A surface that mixes oily and charged side chains poses a double problem: a binder must cover the nonpolar patches without burying charges that have no partner. The site considered here sets aromatic rings and an exposed strand beside a helix rich in acidic and basic residues. It belongs to the enamine deaminase RidA from Dielma fastidiosa, and the binder is a nanobody. All structures and changes in binding described here come from computation, not experiment.

Target sequence (possibly one domain of the protein): MIRKIDTKRESSRFVIHQGLAVFTGHISPFADDLRGQSEDILYRYEELMSKFNLKKENIIYYTAYLKDISKADEFNDVWNTWVIRHHEPAGIIVQAVPNQSLPYGDNVQLELSLIVAMEENDVEN

Starting nanobody: QVQLVESGGGSVQAGGSLRLSCAASGSISDFLAMAWFRQAPGKGREGVAVIIGGRTRYDAVKGRFTISQDNAKNTLYLQMNSLKPEDTAMYYCAAEELIQASPSILHFEFTFYWGQGTQVTVSS

The predicted pose of the binder on its target:
């Protein structure tokens, strides 16, 4: 059964199905630069994953939407420091225009989406 | 549903201090995050400070503003020191709550609950 979390008319924050948690994109409205936004988004993911007993080493896929793809190395520096060694997920970095309907102005530089595998005993819950 | 009411705004000379308060209608210890935002005329709303999981994660004005919370009073604070004219803005309190619905459907909004704002004006 598909479990949907933080569901709106158009989308959910994340969805759990068949042992996978699939997250919508997350942004940070607080930091001024890409490094700070990357760190804040990853911290928010840690808090969410902890709440739902999802483990960082079980991230299997990421999609990073960068406003400025020429800064991909800056994102990668933060990401490579954060990700669990030997548990590196598949993923892609692409250039994308931030969602302008949010009230946070135009300083959003990163949106990050994750897919996380669940432990076998947690799938039944 | 959570209601947030800001207070403590006003006019102050540069170099002065103000303390903003945000009273919540529910228990603030259950929020994933609480934050202060500000919006100056003609600009977008920007994050000022945030507490996530009970810990401070961001302070946009680097040591001049301090965010804190008092769970017993269900109140979020922003202590604003060494104020400058560029701090002039409407200040908003925001809160993020993750509420799980039944096992079949989880229904939240991915938006902060927002207060109506309190004006801070810093004269030179």
């Amino acid at each position: 059964m598909i479990r949907k979390i933080d569901t709106k008319r158009e989308s959910s924050r994340f969805v759990i199905h068949q042992g996978l948690a699939v997250f919508t994109g997350h942004i940070s409205p607080f930091a001024d630069d890409l490094r700070g936004q990357s760190e804040d988004i990853l911290y928010r993911y840690e808090e969410l994953m902890s709440k739902f007993n999802l483990k960082k080493e079980n991230i299997i896929y990421y999609t990073a939407y960068l406003k400025d793809i020429s800064k991909a190395d800056e994102f990668n520096d933060v990401w490579n420091t954060w990700v669990i060694r030997h548990h590196e997920p598949a993923g892609i970095i692409v250039q994308a225009v931030p969602n302008q309907s949010l009230p946070y102005g135009d300083n959003v530089q990163l949106e990050l989406s994750l897919i996380v595998a669940m432990e076998e005993n947690d799938v039944e819950n | 549903q959570v209601q947030l009411v800001e207070s403590g705004g006003g006019s102050v000379q540069a170099g002065g201090s103000l303390r903003l308060s945000c009273a919540a209608s529910g228990s603030i210890s259950d929020f994933l995050a609480m934050a202060w935002f500000r919006q100056a005329p003609g600009k977008g709303r920007e994050g000022v400070a945030v507490i996530i999981g009970g810990r401070t994660r961001y302070d946009a004005v680097k040591g001049r503003f301090t965010i804190s919370q008092d769970n017993a009073k269900n109140t979020l604070y922003l202590q604003m020191n060494s104020l400058k004219p560029e701090d002039t803005a409407m200040y908003y309190c925001a809160a993020e709550e993750l509420i799980q619905a039944s096992p079949s459907i989880l229904h939240f909004e991915f938006t902060f609950y927002w207060g109506q704002g309190t004006q801070v004006t810093v004269s030179s």

Numbering runs sequentially along each chain and follows no antibody scheme. At the start, the binder's Ala35, Phe37, Val50 and Tyr58 surround target Phe30. CDR2 also meets the target helix running from Glu39 to Phe52, while CDR3 reaches both that helix and the target's N-terminal stretch. Each trial edits the best design so far and is compared with it.

## Trial 1: T111L

Binder Thr111, in CDR3, has no lasting contact with the target. Replacing it with leucine is predicted to be damaging, and the edit is dropped. The variant cannot be placed reliably on the target, so contacts offer no explanation. Possibly the loop favors a side chain that branches close to the backbone.

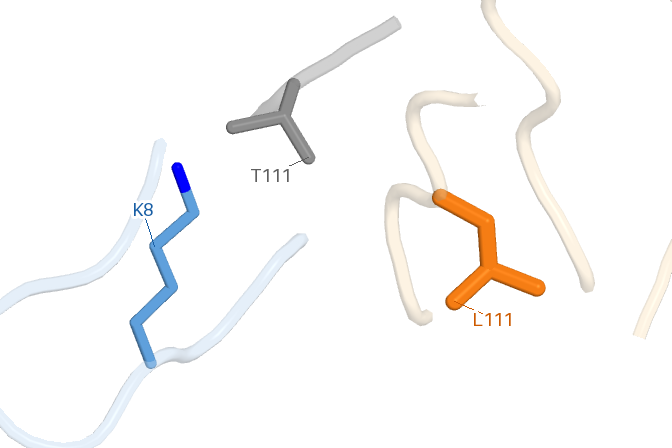
T111L is overlaid on the earlier pose near target Lys8, with the old side chain gray, the new one orange and target residues blue. Dashes in these pictures mark polar contacts in a single prediction; the description keeps to bonds found in a majority of the models.

## Trial 2: L32F

Leu32, in the binder's CDR1, rests against target Lys51. Phenylalanine here is predicted to be advantageous, and L32F is carried forward.

The ring lies against target Arg44, Glu47 and Leu48, probably covering the leucine and the nonpolar stems of its charged neighbors. The binder also shifts. It gives up hydrogen bonds to target Phe30 and Asp6, but its Leu106 and Phe108 now form backbone hydrogen bonds with target Ile16 and Phe14. An edit in CDR1 thus brings CDR3 into a pairing with the target's strand.

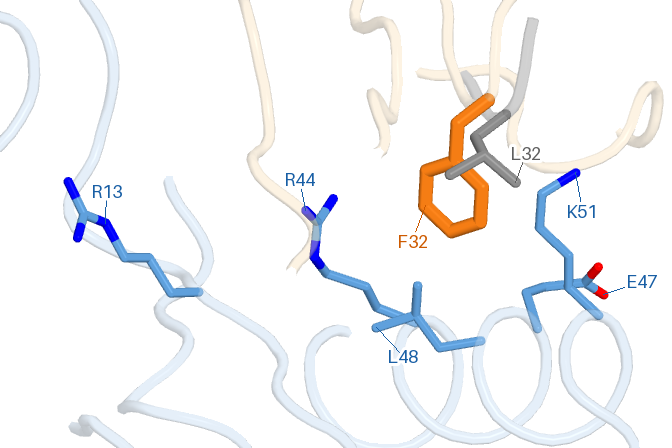
L32F is shown with target Arg13, Arg44, Glu47, Leu48 and Lys51.

## Trial 3: L98A+Y113M

Both positions lie in CDR3, where Leu98 touches target Lys51 and Phe52 and Tyr113 has no steady partner. The pair is predicted to be damaging and is discarded. Neither new residue holds a contact, and the binder moves, losing its strand pairing. Alanine is probably too short to reach the helix, although Met113 may share the blame.

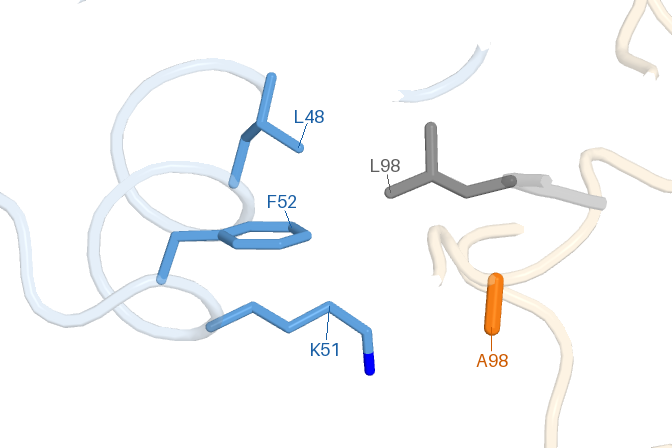
L98A is shown with target Leu48, Lys51 and Phe52.

## Trial 4: F32Q+L98I

These edits alter two binder residues facing the helix: Phe32, against target Arg44, Glu47 and Leu48, and Leu98, against Lys51 and Phe52. The predicted damage is severe, and neither edit is kept. No dependable pose emerges. Losing a ring while reshaping a second nonpolar contact may loosen the hold on the helix, but this trial cannot separate the two effects.

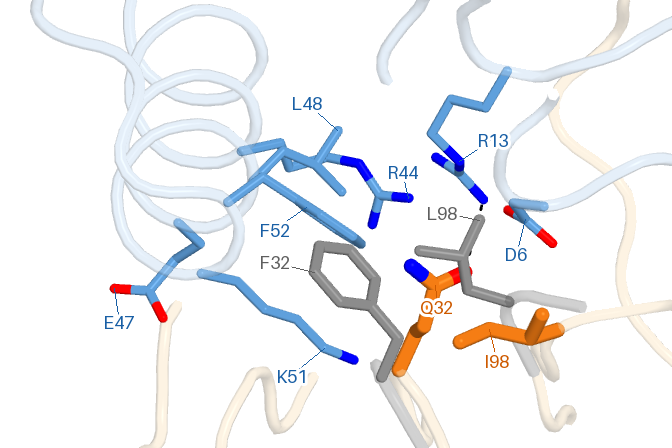
F32Q+L98I is shown with target residues including Arg44, Glu47, Leu48, Lys51 and Phe52.

## Trial 5: V50M

In CDR2, Val50 helps enclose target Phe30. Methionine is predicted to be tolerated, with no clear gain, so valine stays. Met50 touches the same ring, while binder Arg55 gains a contact with target Tyr43 and binder Gly47 loses its backbone hydrogen bond to target Pro29. There seems to be room here for a longer nonpolar chain, but no reward for it.

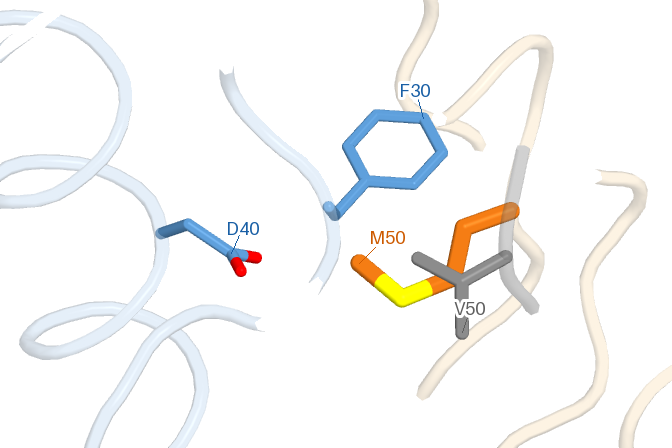
V50M is shown with target Phe30 and Asp40.

## Trial 6: F32Q

Here glutamine alone replaces the binder ring that covers target Arg44, Glu47 and Leu48. The edit is predicted to be damaging, and Phe32 remains. Gln32 only grazes Glu47, Leu48 and Lys51, and in the shifted pose binder Leu106 leaves target Ile16. A flexible amide appears to be a poor substitute for a flat nonpolar face. The loss is smaller than in trial 4, suggesting that L98I adds harm in that setting.

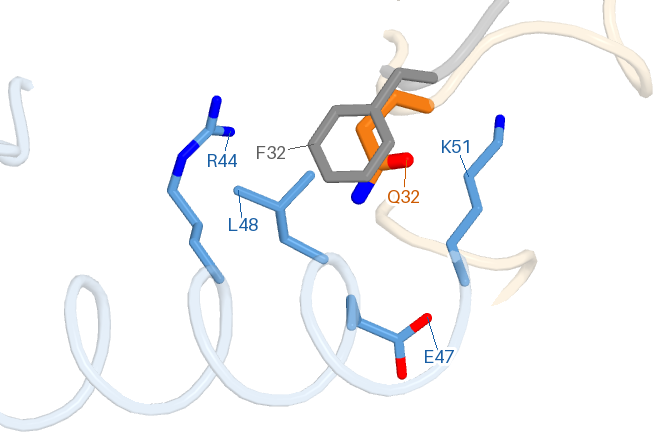
F32Q is shown with target Arg44, Glu47, Leu48 and Lys51.

## Trial 7: F32D

Aspartate now takes the place of the same ring, beside target Arg44, Glu47 and Leu48. This is predicted to be highly damaging and is rejected. With no credible pose, the reason must be inferred. Although Arg44 could offer a salt bridge, a short carboxylate would cover Leu48 poorly and could be repelled by Glu47.

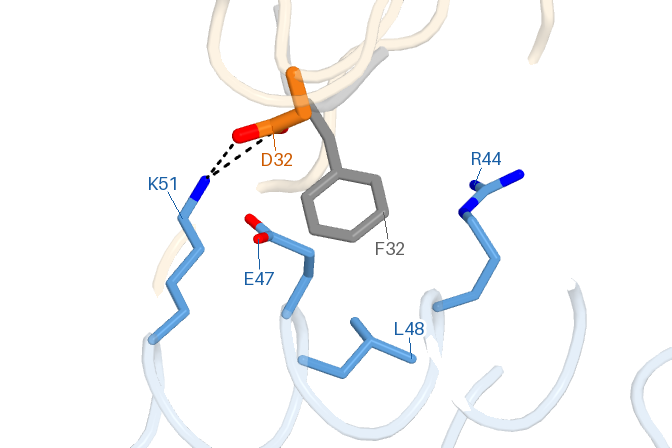
F32D is shown with target Arg44, Glu47, Leu48 and Lys51.

## Trial 8: A35V+Y58N

Binder Ala35 in CDR1 and Tyr58 in CDR2 both touch target Phe30. The tyrosine also meets Ala31 and Asp40, and hydrogen-bonds to the backbone of Gly36 and Asp40. Together the edits are predicted to be damaging, so both are set aside.

Val35 still touches Phe30, but Asn58 has no steady contact, and the strand pairing breaks as the binder moves. Loss of the tyrosine's reach is a plausible cause, though crowding by valine cannot be excluded.

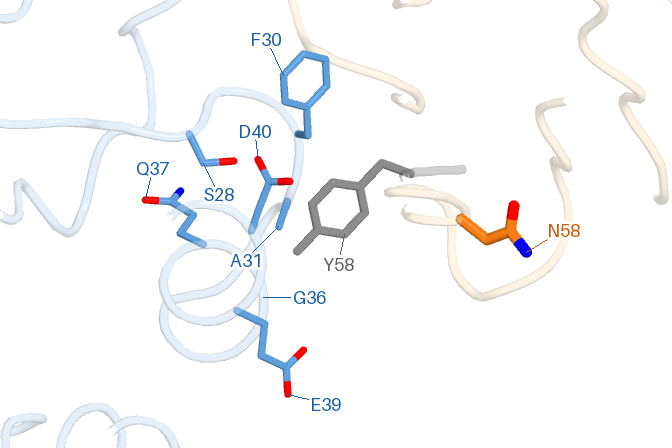
Y58N is shown with target residues including Phe30, Ala31, Gly36 and Asp40.

## Trial 9: F32W+F108Y

Binder Phe32 sits on target Arg44, Glu47 and Leu48, while Phe108 in CDR3 touches Phe14 and Phe52 and bonds to the Phe14 backbone. Enlarging both side chains is predicted to be damaging, and the pair is not retained.

Trp32 contacts Glu47, Leu48 and Lys51 in a displaced pose. Tyr108 keeps Phe52 but trades Phe14 for Ile5 and a backbone bond to Asp6, much like the starting arrangement. The bulky indole may push the binder out of register, but neither edit is tested alone.

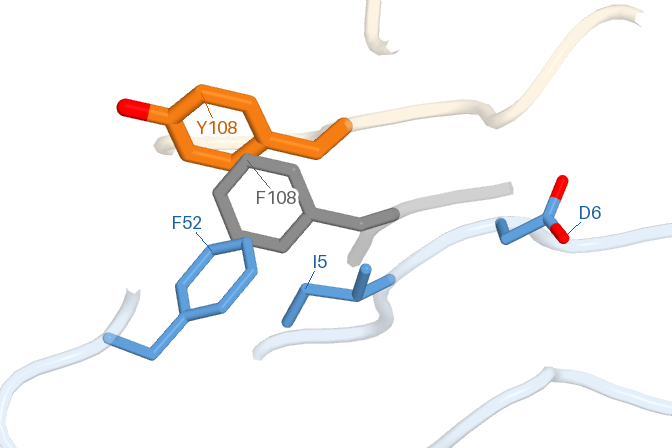
F108Y is shown with target Ile5, Asp6 and Phe52, the old binder overlaid on the new pose.

## Trial 10: E96G+F112H

Within CDR3, Glu96 forms a salt bridge with target Arg44, and Phe112 touches target Glu10. The combination is predicted to be severely damaging and goes no further. The binder finds no convincing position. Glycine removes the arginine's charge partner and may make the loop floppier, while histidine makes position 112 more polar; either edit could matter.

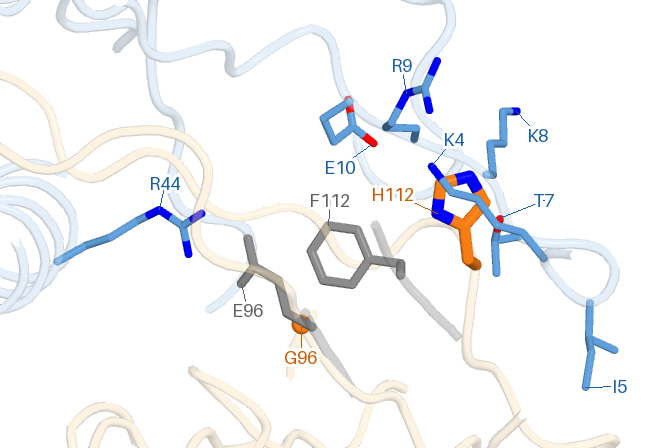
E96G+F112H is overlaid on the earlier pose, with target residues including Lys8, Arg9, Glu10 and Arg44.

## Trial 11: L98I+F108Y

Binder Leu98 lies against target Lys51 and Phe52, and Phe108 touches Phe14 and Phe52 while pairing with the Phe14 backbone. These edits are predicted to be advantageous, and both join L32F in the best design so far.

The new residues keep those contacts. Binder Phe110 gains target Phe14, while binder Trp114 loses target Tyr104. A closer fit around Phe14 may explain the gain, which cannot be assigned to either edit. Each also appears in an unfavorable pair that replaces Phe32, so their value may depend on that ring.

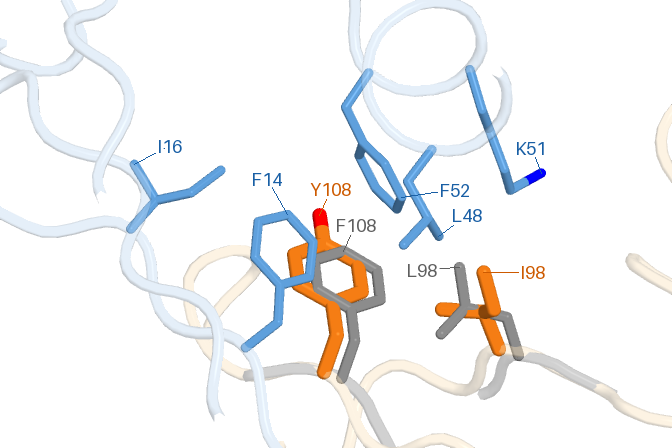
L98I+F108Y is shown with target Phe14, Ile16, Leu48, Lys51 and Phe52.

## Trial 12: H107E+T111V

In CDR3, His107 touches target Val15, whereas Thr111 has no steady contact. The prediction is that the pair is advantageous, and both edits are carried forward.

Glu107 still touches Val15 and Val111 still has no partner, so the contacts do not explain the gain. Glutamate might suit the positive charge of nearby target Arg13, though no salt bridge appears. Valine, unlike the leucine of trial 1, preserves threonine's branching and might support the loop's shape.

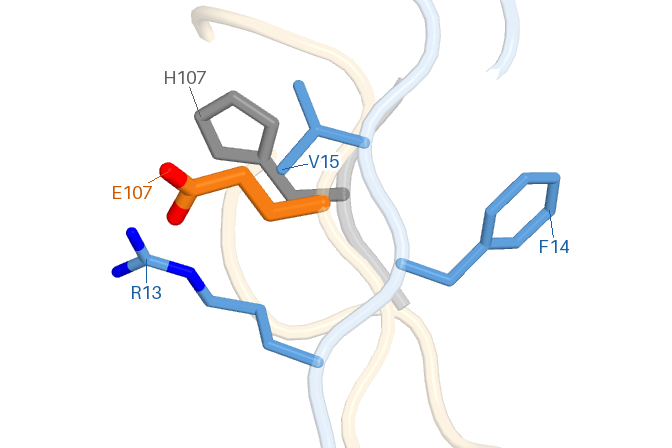
H107E is shown with target Arg13, Phe14 and Val15.

## Trial 13: T56R+S104G

Neither Thr56 in CDR2 nor Ser104 in CDR3 stays in touch with the target. Changing them is predicted to be damaging, and the design reverts.

The replacements make no steady contacts either, yet the binder shifts. Its Arg57 loses a salt bridge with target Asp40, and its Tyr108 moves to target Ile5 and Asp6. The effect is probably indirect, perhaps from a third consecutive arginine in CDR2 or a more flexible CDR3.

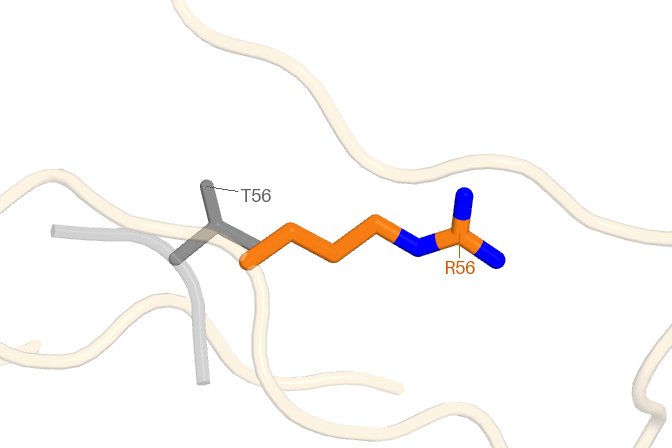
T56R is shown with no target residue close enough to be drawn.

## Trial 14: Y108S+E109M

Binder Tyr108 touches target Phe14 and Phe52 and bonds to the Phe14 backbone; its neighbor Glu109 meets Ser11. This pair is predicted to be damaging and is left behind.

In the altered pose, Ser108 bonds to the backbone of target Asp6, Met109 merely brushes that residue, and binder Leu106 parts from Ile16. Serine can still make backbone bonds, so the ring may be what helps select the strand pairing. A contribution from Met109 remains possible.

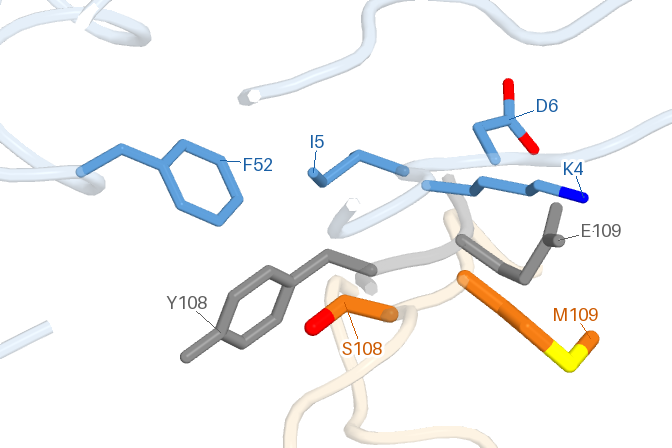
Y108S+E109M is shown with target Lys4, Ile5, Asp6 and Phe52, the old binder overlaid on the new pose.

## Trial 15: I52L

Ile52, in CDR2, leans on target Tyr43 and Glu47. Its isomer leucine is predicted to be tolerated but about equal, so isoleucine stays. Leu52 keeps both contacts and adds Arg44, while binder Arg57 packs less against target Asp40. This patch apparently accepts either branching pattern.

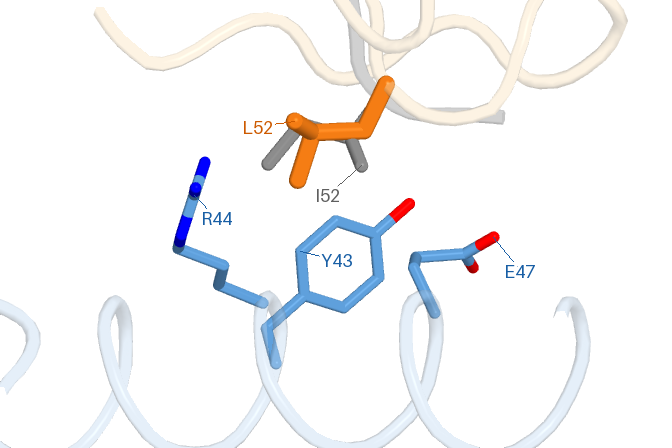
I52L is shown with target Tyr43, Arg44 and Glu47.

## Trial 16: V50E+F112L

Binder Val50 touches target Phe30, and Phe112 now only skims Ile5, Asp6 and Tyr104. The two edits are predicted to be damaging and are not adopted.

Glu50 still reaches Phe30 but brings its negative charge close to target Asp40, and Leu112 has no steady contact. The binder shifts, releasing target Val15 and Ile16. Because methionine is tolerated at position 50, charge is a likelier problem than length, although F112L may also contribute.

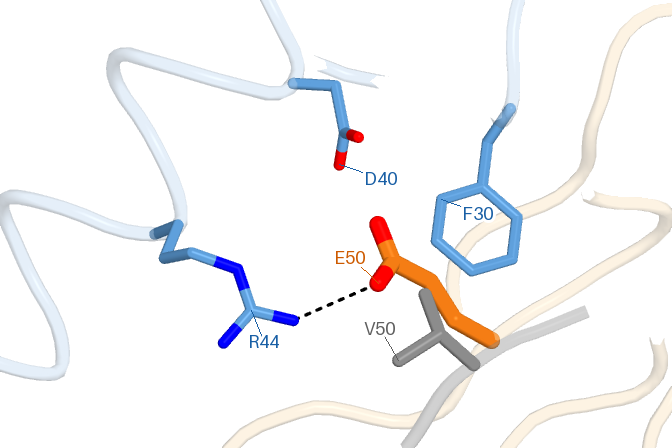
V50E is shown with target Phe30, Asp40 and Arg44.

## What this target wants

The best design overall is that of trial 12, carrying L32F+L98I+H107E+Y108 in place of the starting residues, where Tyr108 comes from F108Y, together with T111V. It is predicted to bind far better than the starting nanobody, with a confidently modelled interface.

Final nanobody: QVQLVESGGGSVQAGGSLRLSCAASGSISDFFAMAWFRQAPGKGREGVAVIIGGRTRYDAVKGRFTISQDNAKNTLYLQMNSLKPEDTAMYYCAAEEIIQASPSILEYEFVFYWGQGTQVTVSS

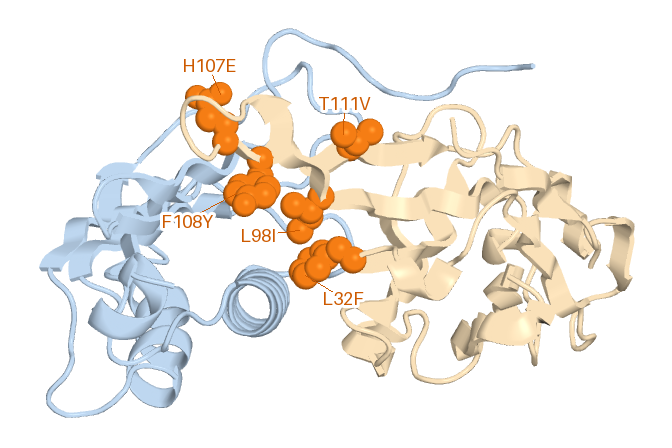
The final complex is shown with the target pale blue, the binder pale orange and side chains that differ from the start as orange spheres.

Along the target's helix, the predictions favor nonpolar cover supported by charge pairs. Phenylalanine at binder position 32, against target Arg44, Glu47, Leu48 and Lys51, is the only gain traced to a single edit. Branched nonpolar residues suit positions 52 and 98, while Glu96 and Arg57 form salt bridges with target Arg44 and Asp40. Around target Phe30, the favored arrangement keeps binder Ala35, Phe37 and Tyr58, with valine or methionine at 50.

Along the strand, the predictions favor backbone pairing of binder Leu106, Tyr108 and Phe110 with target Ile16, Phe14 and Ser12, with aromatic rings at 108 and 110 against Phe14. They disfavor glutamine or aspartate at 32 and leucine at 111. On the less certain evidence of paired edits, they also argue against tryptophan at 32, an acid at 50, and much smaller side chains at 58, 96, 98 or 108.